# Designing a minibinder against a Nocardia acyl carrier protein

One serine sets this site apart: in acyl carrier proteins, the serine of the Asp-Ser-Leu motif carries the phosphopantetheine arm. Our target is an acyl carrier protein from Nocardia, or possibly one domain of it, and our binder has 72 residues in three helices.

Target sequence: MLDHLDNELDRAELRAFVADELEFSADEITDTAEFAADLGVDSLSAMELIVVLQKKYRVKLREDELPEVLSLGVLYDLIADKLRAAVR

Starting binder: MSRRRFYRLRAMRARLSSRSALERYLRRVEHVMEIVRRDYADDDDDDDGLSEMLEALEEEKEEVEREIRRLA

Backbone model:
Amino acid sequence: MLDHLDNELDRAELRAFVADELEFSADEITDTAEFAADLGVDSLSAMELIVVLQKKYRVKLREDELPEVLSLGVLYDLIADKLRAAVR
Amino acid sequence: MSRRRFYRLRAMRARLSSRSALERYLRRVEHVMEIVRRDYADDDDDDDGLSEMLEALEEEKEEVEREIRRLA
Repeated sequence: MLDHLDNELDRAELRAFVADELEFSADEITDTAEFAADLGVDSLSAMELIVVLQKKYRVKLREDELPEVLSLGVLYDLIADKLRAAVR
Repeated sequence: MSRRRFYRLRAMRARLSSRSALERYLRRVEHVMEIVRRDYADDDDDDDGLSEMLEALEEEKEEVEREIRRLA
């Protein structure tokens, strides 16, 4: 069984997954590009993304834990923190 | 208690004024509802986040359907 603690969350894998889900190229999903303001991701697309990320990484991303501004970098940090907390 | 909402469904609907735009929006709402229901409806955890998300989507669907009828 693969243990995420043996490897850090793979940023390139997350970028590719997010790009595919939102139907962007990976080049458009930079670490700082804001999903809503820069990429035009609306609330329904964001809801869907959060649900599939929770399933993929087995984490819970409650609405009150989401910052108002989401980008790939923010999402990476949030998921990585959740994965770290799950072992402790 | 904070009333901050990350998902702004009401704002999305408020920008739509034609029946065809609202019908397309309704189908998107239903699509996300299907994803939420399929993957997490029988989770043995009473996850408040997914339950709240599904409730918000159900309410939005009702509002959109009501608006479509108003424009009929």

All structures and binding effects here are computed predictions, not bench measurements. Every change is made in the binder, and each variant is compared with the parent sequence, the best design up to that point.

## R24D + Y25F + V29S

Q: In the binder's helix 2, Y25 and V29 rest against target L44, while R24 has no steady partner. What does R24D + Y25F + V29S do?

A: The variant ranks lower. F25 still meets L44, but S29 only grazes it. Uncovering that leucine with a small polar residue may be the cost.

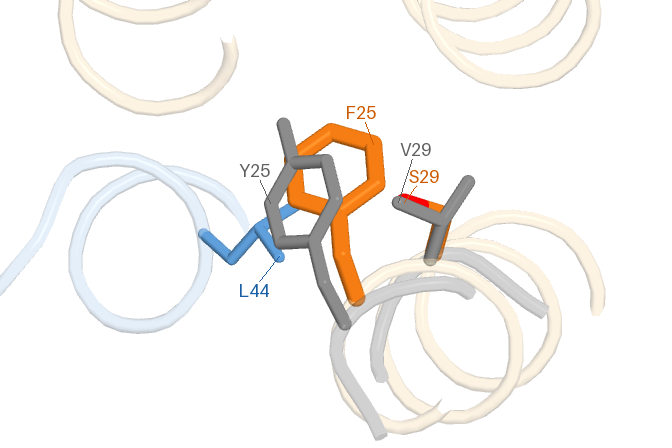
Y25F and V29S beside target L44, with old side chains gray, new ones orange and target residues blue. These views use one predicted model apiece and draw its polar contacts as dashes; the text follows the consensus of the predictions, so the two can differ.

## V32Q + D39S

Q: Further along helix 2, V32 touches target L44 and D39 forms a salt bridge with target K55. How does V32Q + D39S fare?

A: It ranks far lower, with no reliable predicted pose. Glutamine may suit the greasy surface poorly, but the changes cannot be separated.

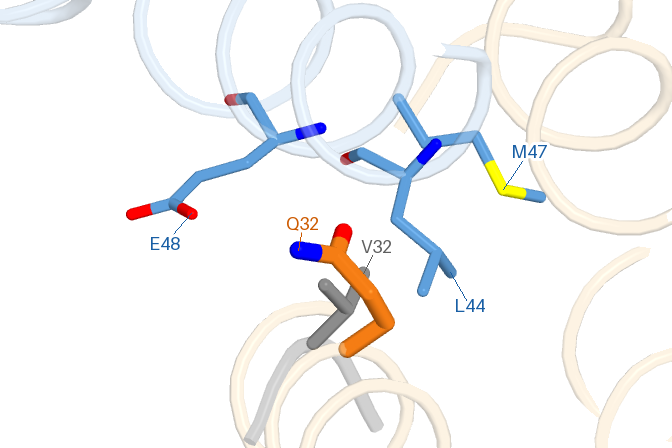
V32Q laid onto the parent's pose, near target L44, M47 and E48.

## L9M + I35L + D47N

Q: L9 in helix 1 covers target L44 and M47, I35 meets target E48 and V51, and loop residue D47 lies against target K60. What follows from L9M + I35L + D47N?

A: This is a much poorer predicted binder, and its pose shifts. M9 merely brushes target S43, L35 keeps only E48, and N47 hardly reaches K60. Losing the cover over L44 and M47 is a plausible cause.

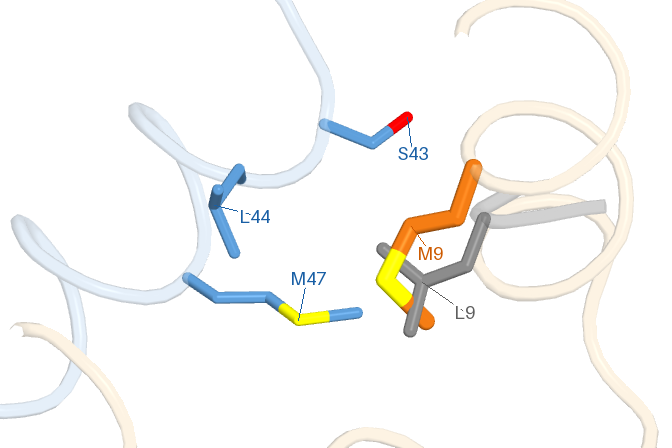
L9M with target S43, L44 and M47.

## F6L + Y7K + I35V

Q: In helix 1, F6 contacts target E63, L66, P67 and L70, and Y7 contacts target A46, M47 and E63. I35 meets target E48 and V51. Where does F6L + Y7K + I35V land?

A: Far below the parent sequence. Neither L6 nor K7 holds a steady contact, and V35 only skims V51. Removing both rings probably loosens helix 1.

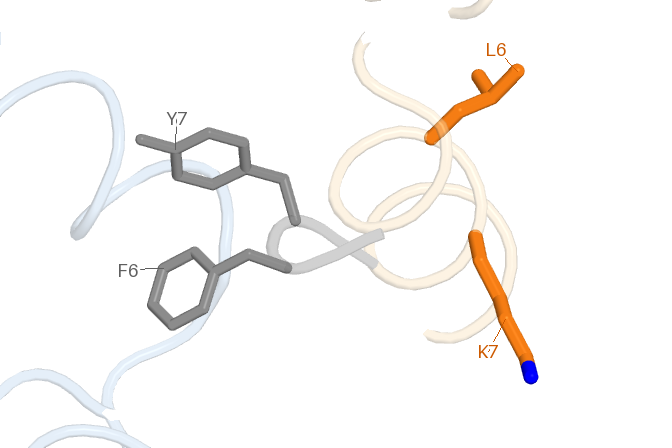
F6L and Y7K, with the old binder laid onto the new pose and no target residue near enough to draw.

## F6M + R8S

Q: F6 lies on the target patch around L66, and R8 makes a backbone hydrogen bond to target S43. What about F6M + R8S?

A: It ranks lower. S8 keeps the bond, and M6 reaches target A46, I50, L66, E68 and L70. However, binder residues 6 and 7 lose their backbone bonds to target E63, which may outweigh the packing.

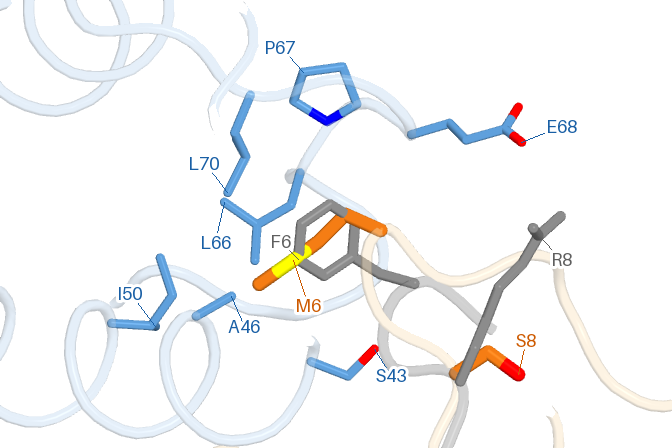
F6M and R8S amid target S43, A46, I50, L66, E68 and L70.

## R5Y + I35L

Q: R5 in helix 1 only grazes target E63, while I35 sits against target E48 and V51. What happens with R5Y + I35L?

A: The variant ranks higher and becomes the parent sequence. Y5 lies against target M47 and E63, its backbone bonding to E63, and binder R4 gains a salt bridge to target E68. F6 gives up L66 and L70, and L35 keeps only E48. A ring against methionine is a likely benefit, though the tyrosine is not tested alone.

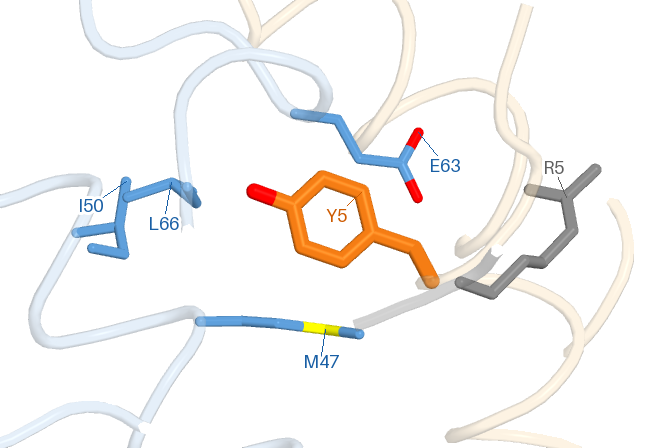
R5Y near target M47, I50, E63 and L66, with the old binder laid onto the new pose.

## R4D + Y5E + D39S

Q: R4 bonds to target E63, L66 and E68, Y5 covers target M47 and E63, and D39 pairs with target K55. What does R4D + Y5E + D39S bring?

A: A much poorer predicted binder. D4 has no steady partner, E5 sits near the like-charged E68, and S39 just brushes target V51. This acidic part of the target probably repels added acids.

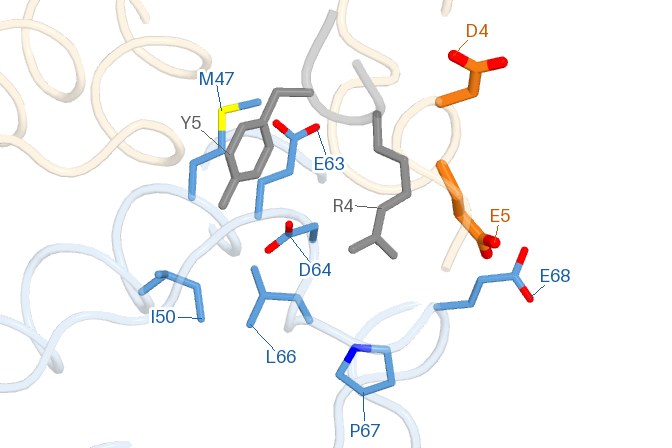
R4D and Y5E facing target M47, E63, L66 and E68.

## L35R + V36D + D45T

Q: In helix 2, L35 contacts target E48 and V36 skims target V51. Loop residue D45 pairs with target K60. How does L35R + V36D + D45T compare?

A: It ranks far lower, and no dependable pose emerges. Placing charges beside nonpolar V51 may be costly, as may removing the partner of K60.

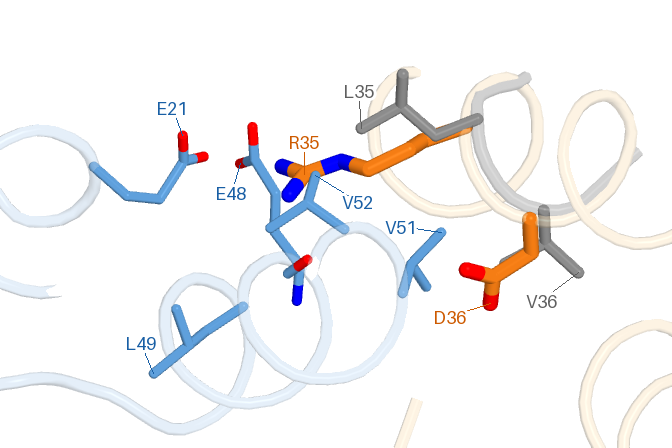
L35R and V36D laid onto the parent's pose, near target E48, V51 and V52.

## L9M + M12D

Q: L9 covers target L44 and M47, and M12, a turn further on, lies across target D42, S43 and L44. What comes of L9M + M12D?

A: The ranking falls a long way. M9 retains only M47. D12 hydrogen-bonds to S43 but sits close to D42. Repulsion and an uncovered L44 probably outweigh the new bonds.

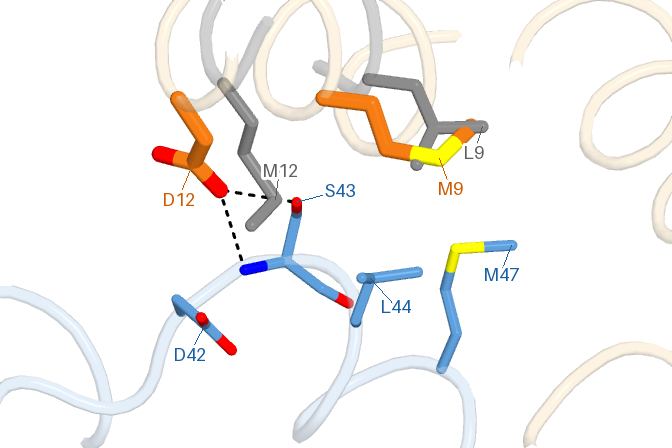
M12D and L9M with target D42, S43, L44 and M47.

## D43M + E52N

Q: Binder loop residue D43 has no steady contact, and E52 in helix 3 sits near the like-charged target E63. What is the effect of D43M + E52N?

A: The variant ranks far lower. M43 grazes target Q54, V59 and K60, and N52 holds nothing steadily. Elsewhere, binder R4 loses its salt bridge and helix 3 loses some packing. The contacts at the changed positions do not explain so large a drop.

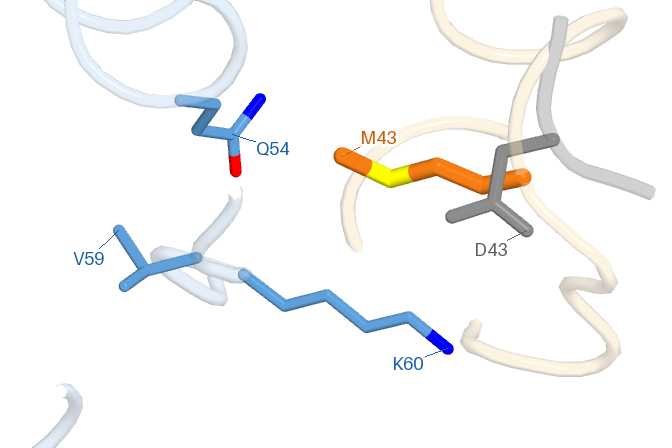
D43M near target Q54, V59 and K60.

## R4Q + D48Q + G49W

Q: R4 engages target E63, L66 and E68. In helix 3, D48 skims target R62, and G49 skims target Q54, L61 and R62. How does R4Q + D48Q + G49W do?

A: It is a far poorer predicted binder. W49 reaches target I50, R62 and E63, but Q48 has no steady contact and Q4 merely touches E68. The arginine's bonds are probably missed, and tryptophan may crowd helix 3.

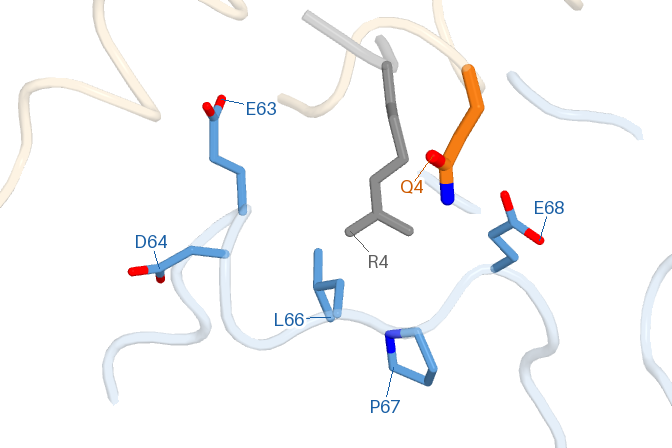
R4Q beside target E63, L66, P67 and E68.

## D47S + M53K

Q: Binder D47 lightly touches target K60, while M53 in helix 3 nestles against target M47, I50 and V51. What does D47S + M53K give?

A: A far lower rank and a shifted pose. S47 holds nothing steadily, and K53 only brushes target L61. The nonpolar patch likely has no place for a lysine's charge.

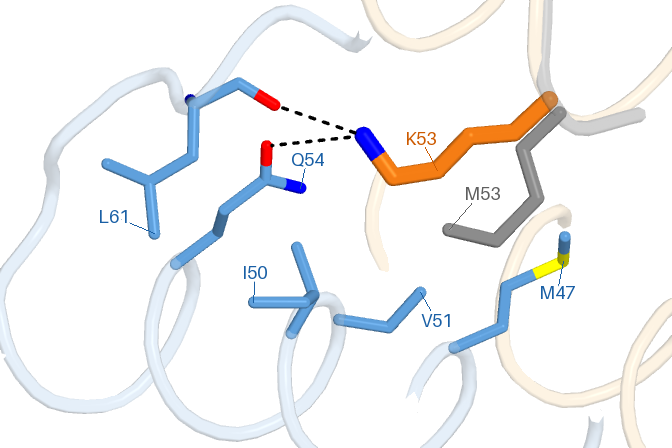
M53K with target M47, I50, V51 and L61.

## S2H + R28F + D47Y

Q: R28 in helix 2 pairs with target D42, lies along L44 and hydrogen-bonds to S45. Binder S2 touches target E63, and D47 grazes target K60. What happens with S2H + R28F + D47Y?

A: The variant ranks far lower and has no trustworthy pose. Phenylalanine cannot make either of the arginine's polar bonds, which is a likely reason.

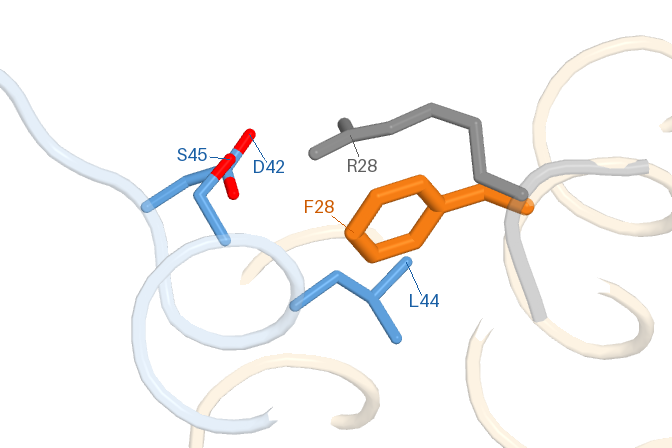
R28F laid onto the parent's pose, beside target D42, L44 and S45.

## Y25F + D39T + D47N

Q: Y25 rests on target L44, D39 pairs with target K55, and D47 skims target K60. Where does Y25F + D39T + D47N stand?

A: It is a better predicted binder, and all three changes carry forward. F25 keeps L44, T39 moves onto target V51, and N47 meets K60 while hydrogen-bonding to target Q54. Threonine's methyl group may suit V51, and the K55 salt bridge appears dispensable. Y25F and D47N also occur in earlier, lower-ranked variants, so the accompanying changes seem to matter.

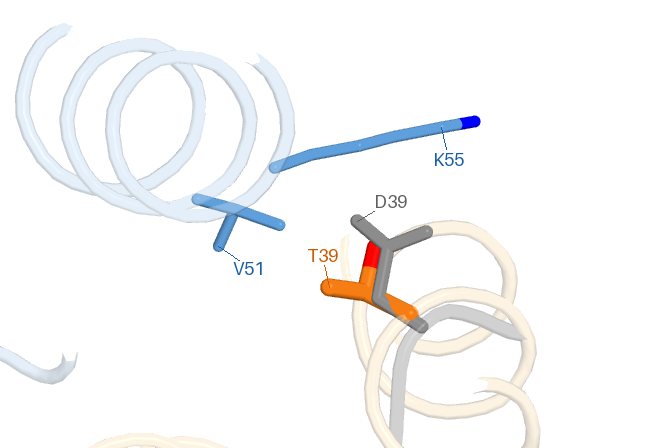
D39T with target V51 and K55.

## E52Q + M53V

Q: Binder E52 bonds to the backbone of target E63 despite their like charges, and M53 covers target M47, I50 and V51. What does E52Q + M53V do?

A: The ranking is about level, so the parent sequence stays. Q52 keeps the bond without the repulsion, while the shorter V53 reaches only V51. A gain and a loss may cancel.

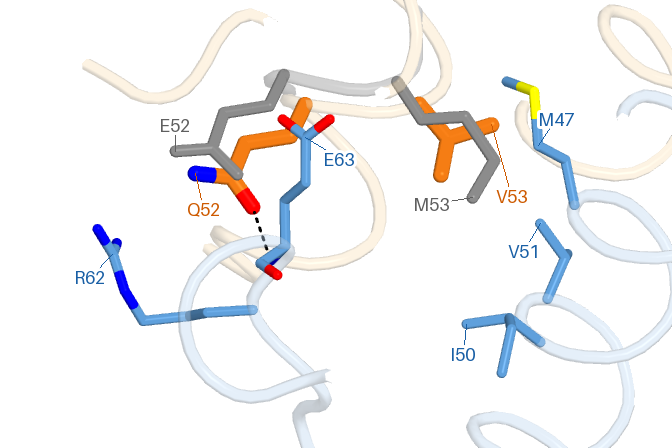
M53V and E52Q with target M47, I50, V51 and E63.

## M1S + R8A + V32L

Q: M1 has no steady contact, R8 now forms a salt bridge with target E68, and V32 touches target L44 and E48. How does M1S + R8A + V32L fare?

A: It ranks higher and becomes the parent sequence. S1 stays free, A8 grazes target S43, and L32 meets target M47 and E48. Binder R4 and Y5 both gain packing against target L66. The longer leucine may fill the space beside M47, though no change is isolated.

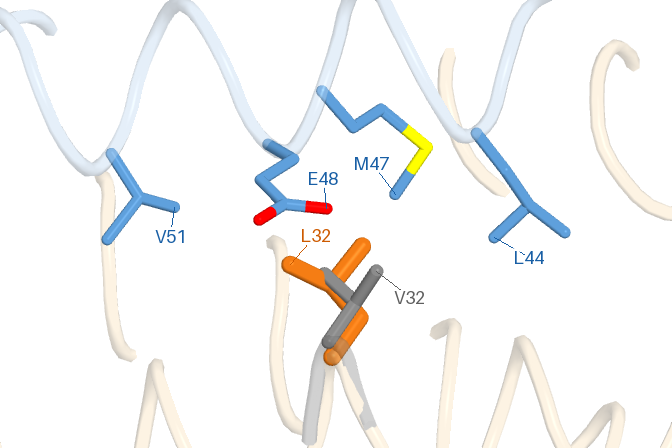
V32L among target L44, M47, E48 and V51.

## S2T + R4S + R28V

Q: S2 touches target E63, R4 holds target E63, L66 and P67, and R28 engages target D42, L44 and S45. What follows from S2T + R4S + R28V?

A: A much poorer predicted binder, without a reliable pose. Short side chains probably cannot replace the reach and bonding of the two arginines.

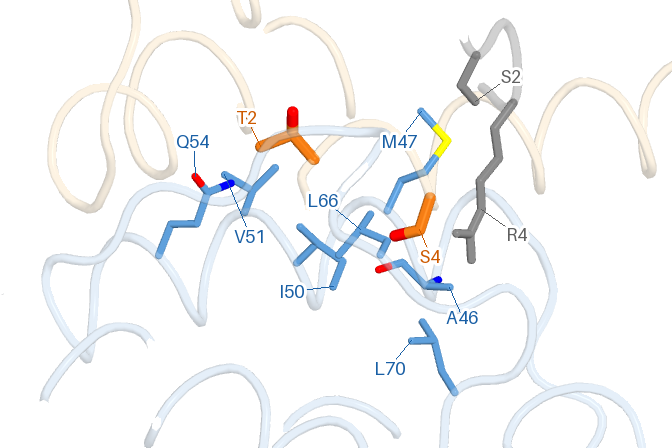
R4S and S2T laid onto the parent's pose, near target M47, I50, L66 and L70.

## R28W + E52Y

Q: R28 bonds to target D42 and S45, and E52 to the backbone of target E63. What about R28W + E52Y?

A: This variant ranks far lower, and no pose can be trusted. As with the other replacements of R28, the lost pairing with D42 is a suspect, although tyrosine's bulk could contribute.

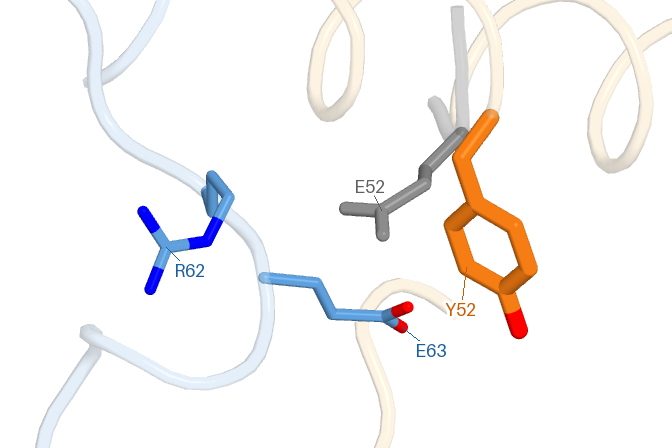
E52Y laid onto the parent's pose, beside target R62 and E63.

## The final design

The best design carries M1S + R5Y + R8A + Y25F + V32L + L35 in place of I35, together with D39T + D47N. It ranks far higher than the start and has a confidently predicted interface.

Final sequence: SSRRYFYALRAMRARLSSRSALERFLRRVEHLMELVRRTYADDDDDNDGLSEMLEALEEEKEEVEREIRRLA

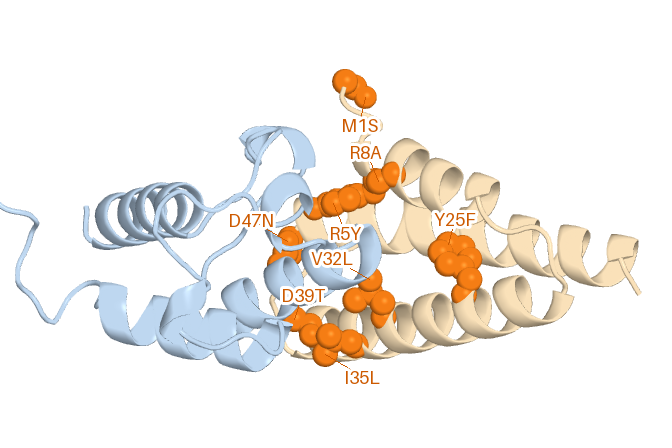
The final complex, with the target pale blue, the binder pale orange and side chains that differ from the start as orange spheres.

## What this target wants

The predictions favor nonpolar cover over target L44, M47, I50 and V51. Binder L9, M12, F25 and V29 surround L44, while L9, L32, M53 and L57 meet M47. L35, T39, L50 and M53 cover V51.

Around that core, they favor arginine at binder position 28, for target D42 and S45, and at position 4, for the E63 to P67 stretch. Every variant replacing either ranks far lower, though always alongside other changes. Tyrosine at position 5 suits target M47, E63 and L66, and asparagine at position 47 fits beside target K60. The salt bridges from binder positions 8 and 39 appear expendable.

The predictions disfavor acids near target D42 or E68, charged or strongly polar replacements over the nonpolar core, and methionine in place of binder L9.